# A minibinder for a Propionibacteriales aldo/keto reductase

The starting design is a 69-residue, three-helix minibinder that lays its first two helices against an aldo/keto reductase from Propionibacteriales.

Target sequence, possibly one domain of the enzyme: MEYRRLGRLGHESSVLIYGAASLWEVTPDVAEASVTAALDAGVNHIDTAASYGVSEERLGGFMPAIRDRVFLASKTNERDAEAAWASINRSLERLRTDRLDLIQLHEVHNQELLDQVTGPGGALEALVRAREEGMVGEARAELSADEAAAVLDALPHEDYQSVYNEKMPI

Starting design: MTAIEQLAQNYLDSLKEVEKHPDADPYIAREVASDLAFVALANPDNEKVKELYEELKKIYKEYKEREKQ

Structure prediction before any mutation:
């Protein structure tokens, strides 16, 4: 397994990230076996989301046992600050941890969504607050390469790098 | 079966399960397919992973065709 540093996050992430969308509708035993296979392969980075069905709850069933071994990322689809704040707290509760390493704005696909989440009362305010309160290590938006460049100039953080492996065309 | 091969098999099994649930969120299938594609990209010489990825591509194409309907 190859590893690379995640910029300013200081984590040496495996090239493969465990995609917890696969845990959308699985039993606790299947979820633990699947994540165990990933850890045995040298994966040390788990990516989930509030919208991945039972994924966060399934991970929560064994998260205390593995928390120190993984970089843990989740995402919120909420676009306003109040809803995004509630979503982050629900994710921490479901995952049975007091801290995420990374929180992302899920699927910000166009300029209108970008303006909404970065504007007054937008979801980004909740992500920044969560970082300031120690609930998350870092906050980012899940963007295309063009949109990522625009957001870096607008965000109040010194380093907002998208943490994505390049995806293979399907 | 190695751990990386088991991981690839688990992703393929998950995609097959999503297909059985017509009310599943459409982007779940996309994410799972992408996850196995990355395993294949990172393990280009693993014949088992390559076989699983070829099977996934067939299943995912069929899934996308049904989604358009």
């Amino acid at each position: 397994m190859e590893y690379r540093r995640l910029g300013r996050l200081g984590h040496e992430s495996s090239v493969l990230i465990y995609g917890a969308a696969s845990l959308w509708e699985v039993t606790p035993d299947v979820a633990e076996a699947s994540v165990t296979a990933a850890l045995d392969a040298g994966v040390n980075h788990i990516d989930t989301a509030a919208s991945y069905g039972v994924s966060e709850e399934r991970l929560g069933g064994f998260m205390p046992a593995i928390r120190d071994r993984v970089f843990l990322a989740s995402k919120t689809n909420e676009r306003d600050a109040e809803a995004a704040w509630a979503s982050i707290n629900r994710s921490l509760e479901r995952l049975r941890t007091d801290r995420l390493d990374l929180i992302q704005l899920h699927e910000v696909h166009n300029q209108e969504l970008l303006d909404q989440v970065t504007g007054p009362g937008g979801a980004l305010e909740a992500l920044v607050r969560a970082r300031e309160e120690g609930m998350v290590g870092e906050a980012r938006a899940e963007l295309s390469a063009d949109e990522a460049a625009a957001v870096l100039d607008a965000l109040p953080h010194e380093d907002y790098q998208s943490v994505y492996n390049e995806k293979m065309p399907i | 079966m190695t751990a990386i091969e088991q991981l690839a098999q688990n992703y393929l099994d998950s995609l097959k399960e999503v297909e059985k649930h017509p009310d599943a969120d459409p982007y779940i299938a996309r994410e799972v397919a992408s996850d196995l594609a990355f395993v294949a990209l990172a393990n280009p010489d693993n014949e088992k992973v390559k076989e699983l990825y070829e099977e996934l591509k067939k299943i995912y194409k069929e899934y996308k065709e049904r989604e358009k309907q």

Along binder helix 1, L7 and Y11 rest against target Y18, while Y11 and S14 hydrogen-bond to the backbone of target G19 and S22, respectively. The following loop covers target W24. On helix 2, binder Y27, I28 and E31 gather around target Y52, R30 forms a salt bridge with target E107, and V39 and A42 meet target L16.

All structures and effects on binding here are computed, not measured. Each variant is built on and compared with the working design, the best one so far.

## Q6->E, Y11->N and L41->F

This variant ranks far worse than the starting design and is dropped. It has no reliable modelled pose. Binder Q6 originally touches target A37, L41 has no steady partner, and Y11 lies against target Y18 and S22 while bonding to G19. Replacing that large ring with a short amide is a plausible cause, but the mutations are not tested separately.

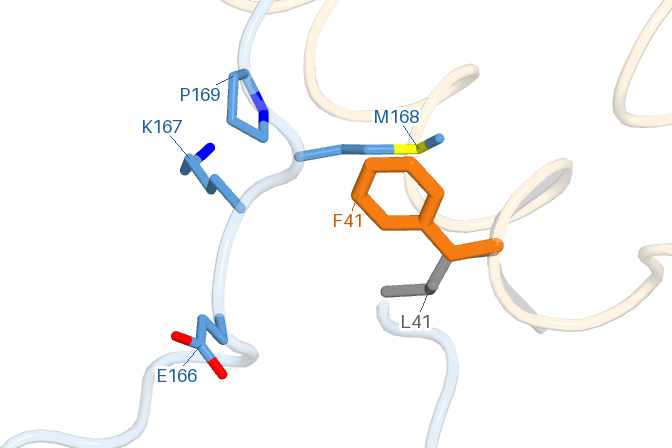
L41->F near target E166, K167 and M168, with the variant laid onto the earlier pose, the old side chain gray, the new one orange and target residues blue. Throughout, dashed lines are the polar contacts of just the one model drawn; the text follows the consensus of the predictions, so the two can differ.

## S34->D

Computed binding goes up, and the variant becomes the working design. Neither serine nor aspartate at this helix 2 position holds a steady target contact, and binder R30 loses its salt bridge to target E107. The contacts do not explain the gain.

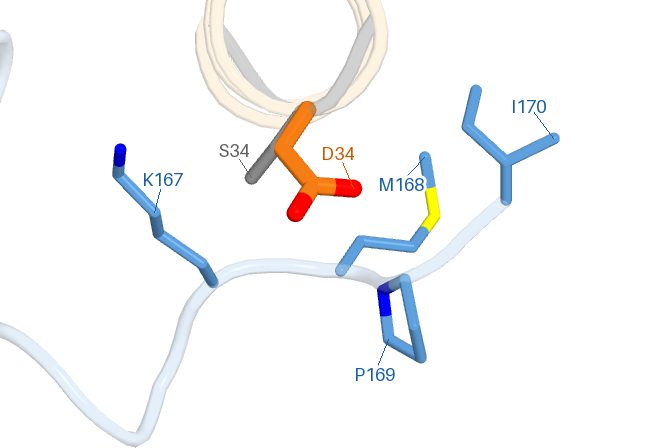
S34->D beside target K167, M168, P169 and I170.

## E31->G and Y53->I

The pair ranks far worse and is discarded. Beforehand, binder E31 sits against target A21 and Y52, and Y53 on helix 3 has no stable contact; afterwards, the binder cannot be placed with confidence. Glycine may loosen helix 2, or losing the tyrosine may disturb the fold.

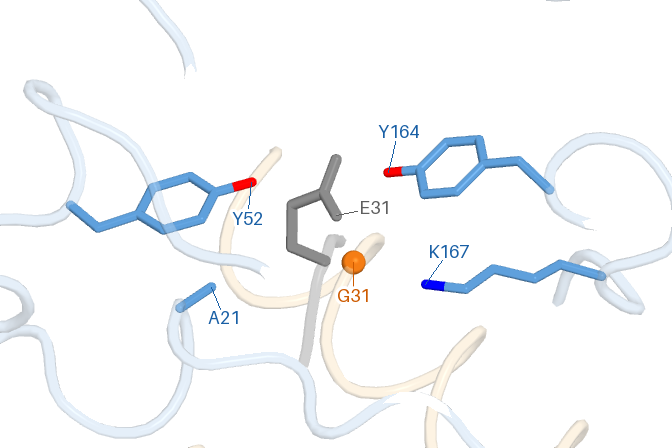
E31->G near target A21, Y52 and K167, with the variant laid onto the earlier pose.

## S14->Y

Computed binding falls sharply, so the serine stays. Binder S14 nestles against target S22 and hydrogen-bonds to its backbone, whereas the tyrosine variant finds no convincing pose. The ring probably needs more room than this spot on helix 1 offers.

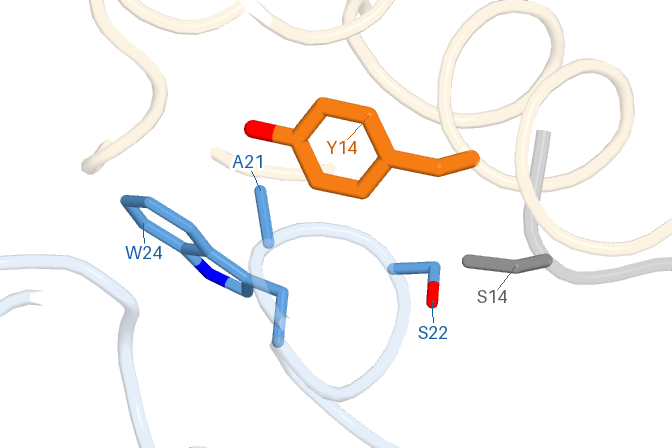
S14->Y among target A21, S22 and W24.

## E17->R

This mutation ranks better and joins the working design. The glutamate on binder helix 1 has no lasting partner, but arginine reaches target V26. Its long side chain adds contact, and a positive charge may also suit the neighbouring target E25.

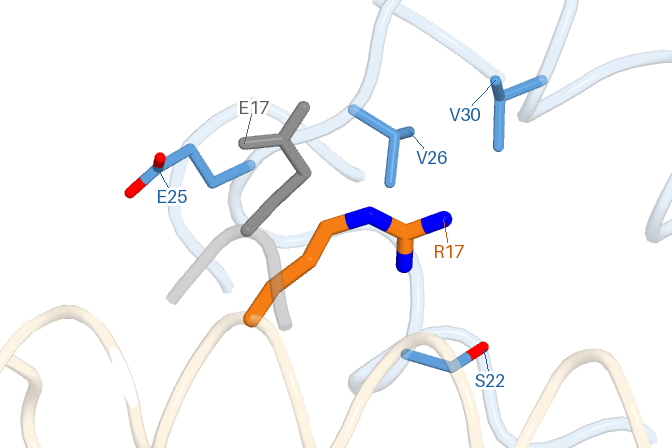
E17->R near target S22, E25, V26 and V30.

## S14->Q

The variant ranks far worse and is not kept. Glutamine still touches and hydrogen-bonds to target S22, though the serine's backbone bond is gone. Binder I28 gains target A21, but binder R17, H21 and V32 lose their links to target V26, E25 and A21, respectively. As with tyrosine, extra bulk seems to unsettle the surrounding fit.

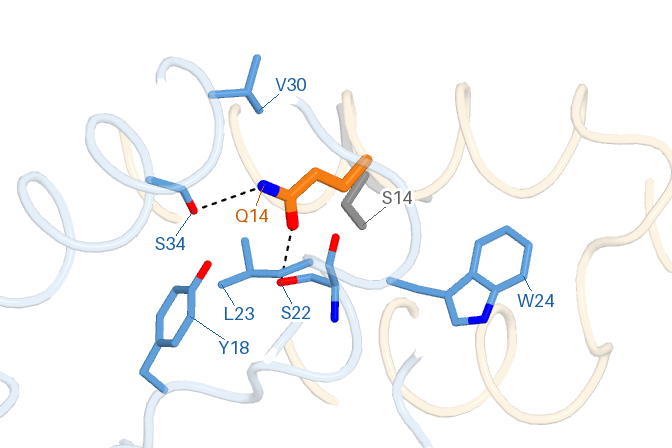
S14->Q surrounded by target Y18, S22, W24 and V30.

## A42->P

Computed binding drops steeply, and alanine is retained. Binder A42 leans on target L16, a contact that proline does not keep. Proline also lacks the backbone NH needed for helical hydrogen bonding, so it may distort this end of helix 2.

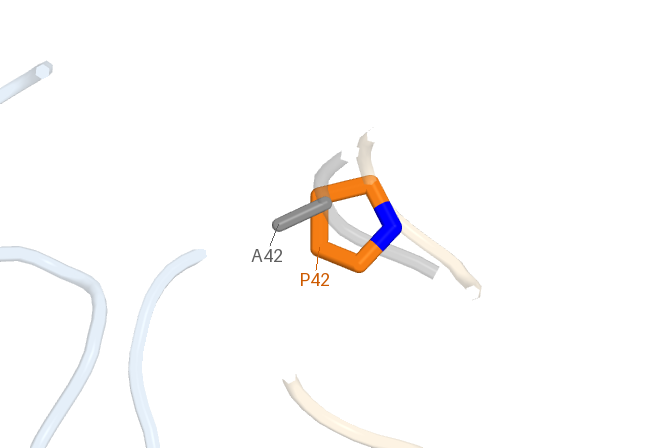
A42->P, with the old binder laid onto the new pose and no target residue close enough to draw.

## H21->N and V32->I

Together these rank better, and both are carried forward. In the binder's loop, N21 keeps the histidine's hydrogen bond to target E25 but gives up target W24, which binder D25 now touches. On helix 2, I32 stays against target S22 and leaves target A21, which binder I28 picks up. The gain may come from this redistributed packing, and cannot be assigned to either mutation alone.

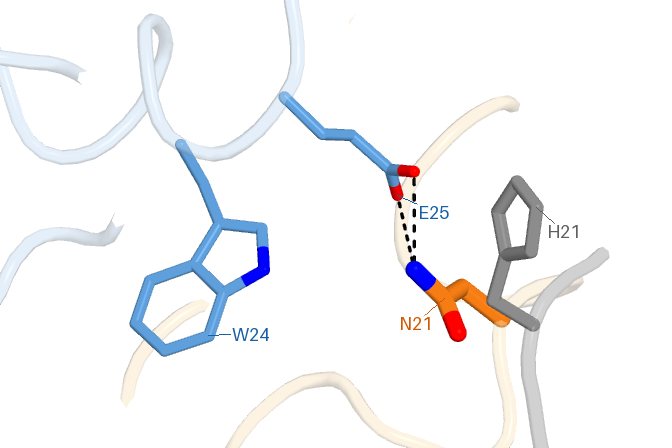
H21->N next to target W24 and E25.

## S14->A, A37->G and F38->A

Computed binding goes up, and all three enter the working design. Binder A14 remains against target S22 without the serine's hydrogen bond, which suggests that small size matters more there than the hydroxyl. Position 37 only grazes target M168 as glycine, much as it did as alanine.

Binder F38 had rested on target Y164 and M168, and A38 meets target N165 instead. Binder D34 gains a salt bridge to target K167, and D35 a hydrogen bond to target N165. Trimming helix 2 may let this target loop settle closer, although no single mutation is isolated.

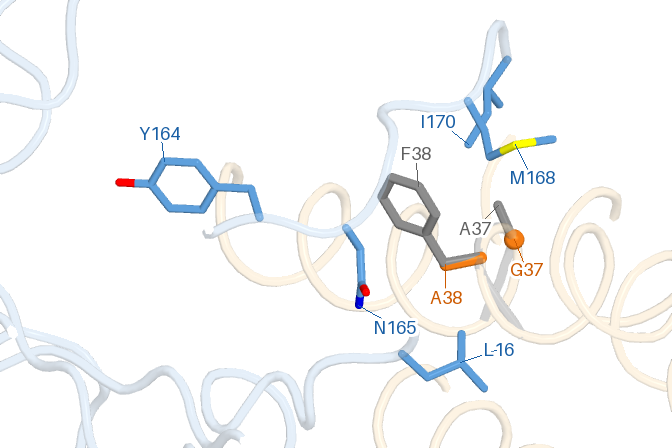
F38->A and A37->G near target L16, Y164, N165 and M168.

## I4->A, I28->S and Y53->T

This combination ranks far worse and is set aside. Binder I28 had fitted among target A21, W24 and Y52, but serine keeps only W24. Position 4 loses its faint contacts with target L16 and A41, and position 53 lets go of target M168. The pose shifts, rearranging the contacts along helix 1. Shrinking three large side chains at once probably removes too much hydrophobic support.

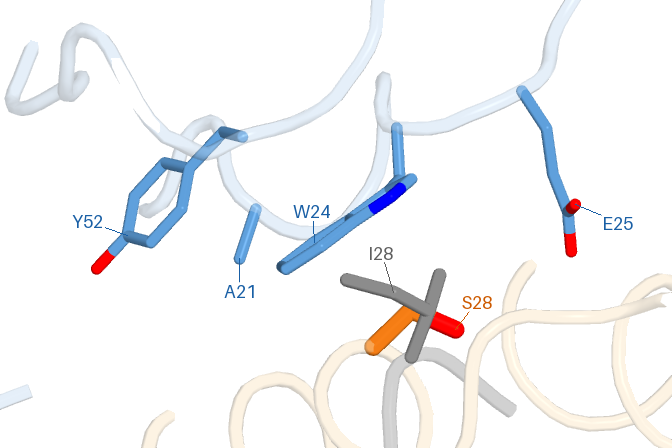
I28->S near target A21, W24 and Y52.

## A3->S and E31->P

Computed binding is about unchanged, so neither is adopted. Binder S3 meets target D40 and A41 just as alanine does. P31 only brushes target A21, which binder I32 now reaches, and binder N21 loses its packing against target E25. The glutamate thus looks dispensable, and proline may be easier to accommodate here, nearer the start of helix 2, than at position 42.

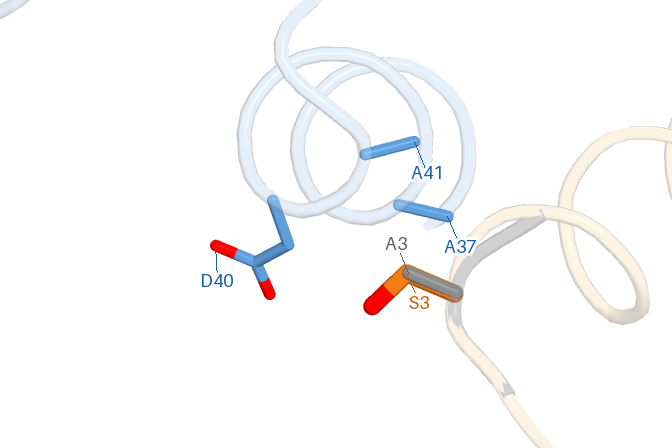
A3->S beside target A37, D40 and A41.

## R30->K and E31->D

The variant ranks about level with the working design, which stays as it is. Binder K30 loses the arginine's contact with target I170, while D31 trades contact with target A21 for a hydrogen bond to target Y52. Both charges are preserved, and the changes may be minor or may offset each other.

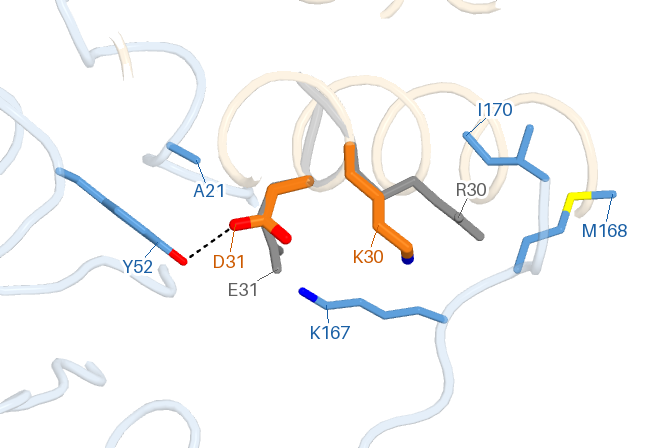
E31->D and R30->K near target A21, Y52 and I170.

## A38->R

Computed binding holds about steady, and the mutation is not kept. Where binder A38 sits against target N165, arginine skims target L16, E166 and K167. Binder D35 loses its hydrogen bond to N165. A flexible side chain can apparently be accommodated here without adding much.

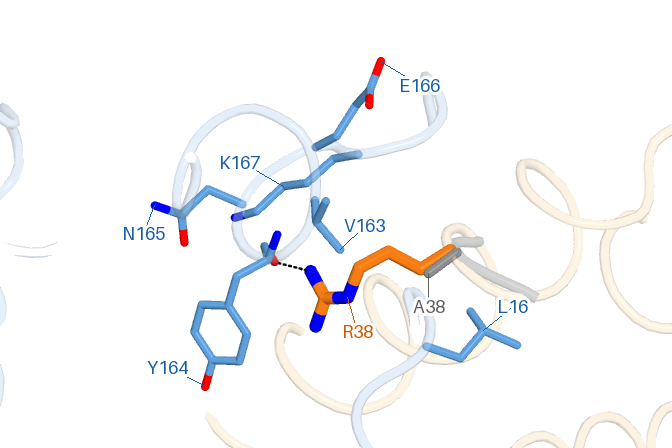
A38->R near target L16, N165, E166 and K167.

## Q6->N and A38->I

This pair ranks worse and is dropped. The shorter binder N6 hardly reaches target A37, and I38 contacts target K167 in place of N165. Binder D34, D35 and Y53 lose their salt bridge, hydrogen bond and packing, respectively, with that target loop. Branched isoleucine may be harder to fit than flexible arginine, though Q6->N could share the cost.

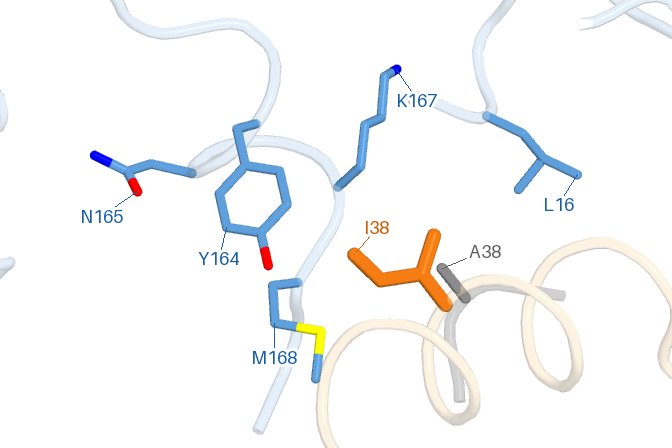
A38->I near target Y164, N165, K167 and M168.

## L41->Y

The ranking barely moves, and leucine stays. Binder L41 lies against target E166 and M168, while tyrosine finds no steady partner. Binder D34 and D35 lose their bonds to target K167 and N165, and binder D25 leaves target W24. That these losses cost so little suggests that none is essential.

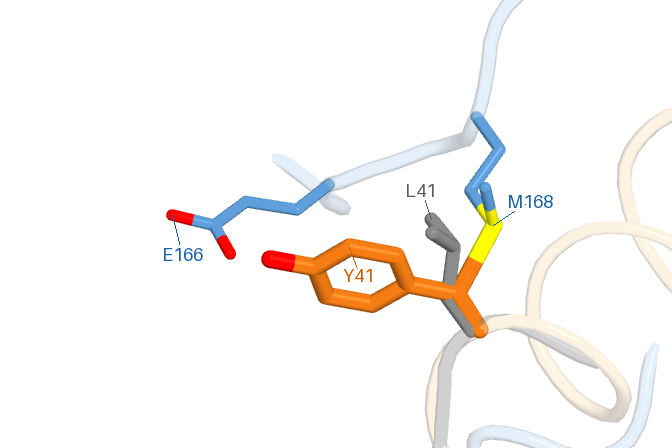
L41->Y beside target E166 and M168.

## Y11->Q, Y27->W and R30->S

Computed binding goes down heavily, and the variant is discarded. Binder Q11 hydrogen-bonds to target S22 but loses the tyrosine's packing against target Y18 and its bond to the G19 backbone. W27 still meets target Y52 and H106, without the hydrogen bond to target S51, and S30 no longer reaches target I170.

Binder E31 also ends up near the like-charged target E142, and D35 loses its bond to target N165. Both variants that replace Y11 rank far worse, which points to that tyrosine, though each carries other mutations.

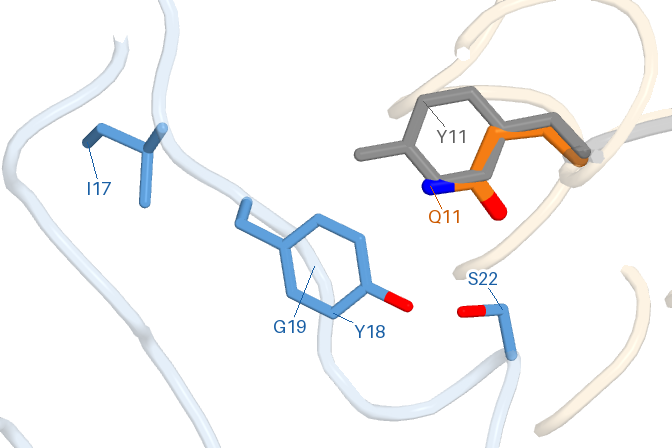
Y11->Q near target I17, Y18, G19 and S22.

## D23->K and E47->K

These charge reversals rank about the same as the working design and are left out. Binder position 23, in the loop, only grazes target W24 with either residue, and position 47 on helix 3 has no steady contact. Both seem too peripheral for their charge to matter.

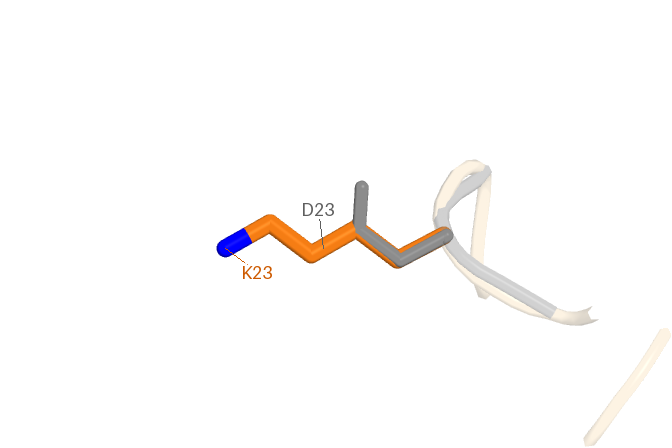
D23->K, with no target residue close enough to draw.

## V18->N, R30->F and Y53->F

Computed binding goes down, so none is retained. Binder N18 loses the valine's light contact with target W24 and E25, and binder A24 also comes off W24. F30 leaves target I170 and merely brushes target A145, while F53 loses target M168. Several small losses may add up, but their shares cannot be separated.

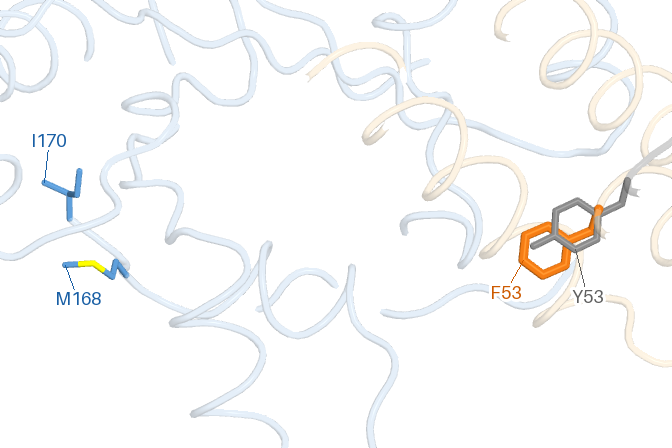
Y53->F near target M168 and I170.

## D35->N and L41->N

The variant ranks on a par with the working design and is not adopted. Binder N35 lacks the aspartate's hydrogen bond to target N165 and only skirts target G19 and K167. N41 keeps target M168 but not E166. The salt bridge from binder D34 and the contact from A38 to N165 also go, again suggesting that the exact contacts with this loop are negotiable.

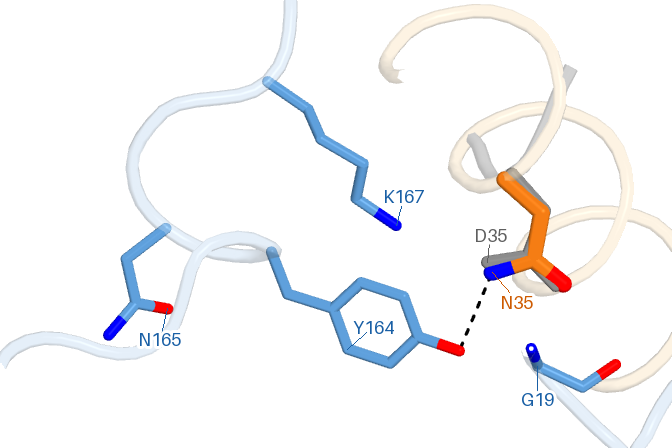
D35->N near target G19, N165 and K167.

## The final design

The best design overall carries S14->A, E17->R, H21->N, V32->I, S34->D, A37->G and F38->A. It ranks far better than the start, and its predicted interface is confident. In this model, binder R17 lies against target E25.

Final design: MTAIEQLAQNYLDALKRVEKNPDADPYIAREIADDLGAVALANPDNEKVKELYEELKKIYKEYKEREKQ

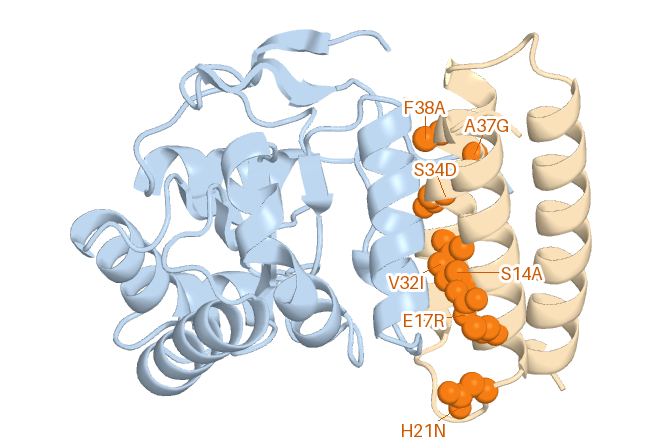
The final complex, with the target pale blue, the binder pale orange and side chains that differ from the start as orange spheres.

## What the target wants from a binder

The predictions favor a hydrophobic center with binder L7 and Y11 against target Y18, Y11 also bonding to the G19 backbone, and Y27 and I28 around target Y52. Variants that replace Y11 or I28 rank far worse, though always alongside other mutations. The same caution applies to binder Y53 near target M168, whose replacements all appear in lower-ranking variants.

Binder position 14 should stay small, as alanine or serine against target S22. Near target E25, the predictions favor arginine at binder position 17 and a hydrogen-bonding residue at 21, where asparagine helps in combination with I32. Facing the target loop around N165 to M168, they favor aspartate at binder position 34 and, as introduced together with A14, small residues at 37 and 38. Individual polar bonds to that loop appear expendable, and binder positions 3, 23, 35, 41 and 47 tolerate some change.

The clearest things to avoid are a bulky side chain at binder position 14 and proline at 42, where alanine meets target L16. Glycine at 31 and isoleucine at 38 are also suspect, on the weaker evidence of combined mutations.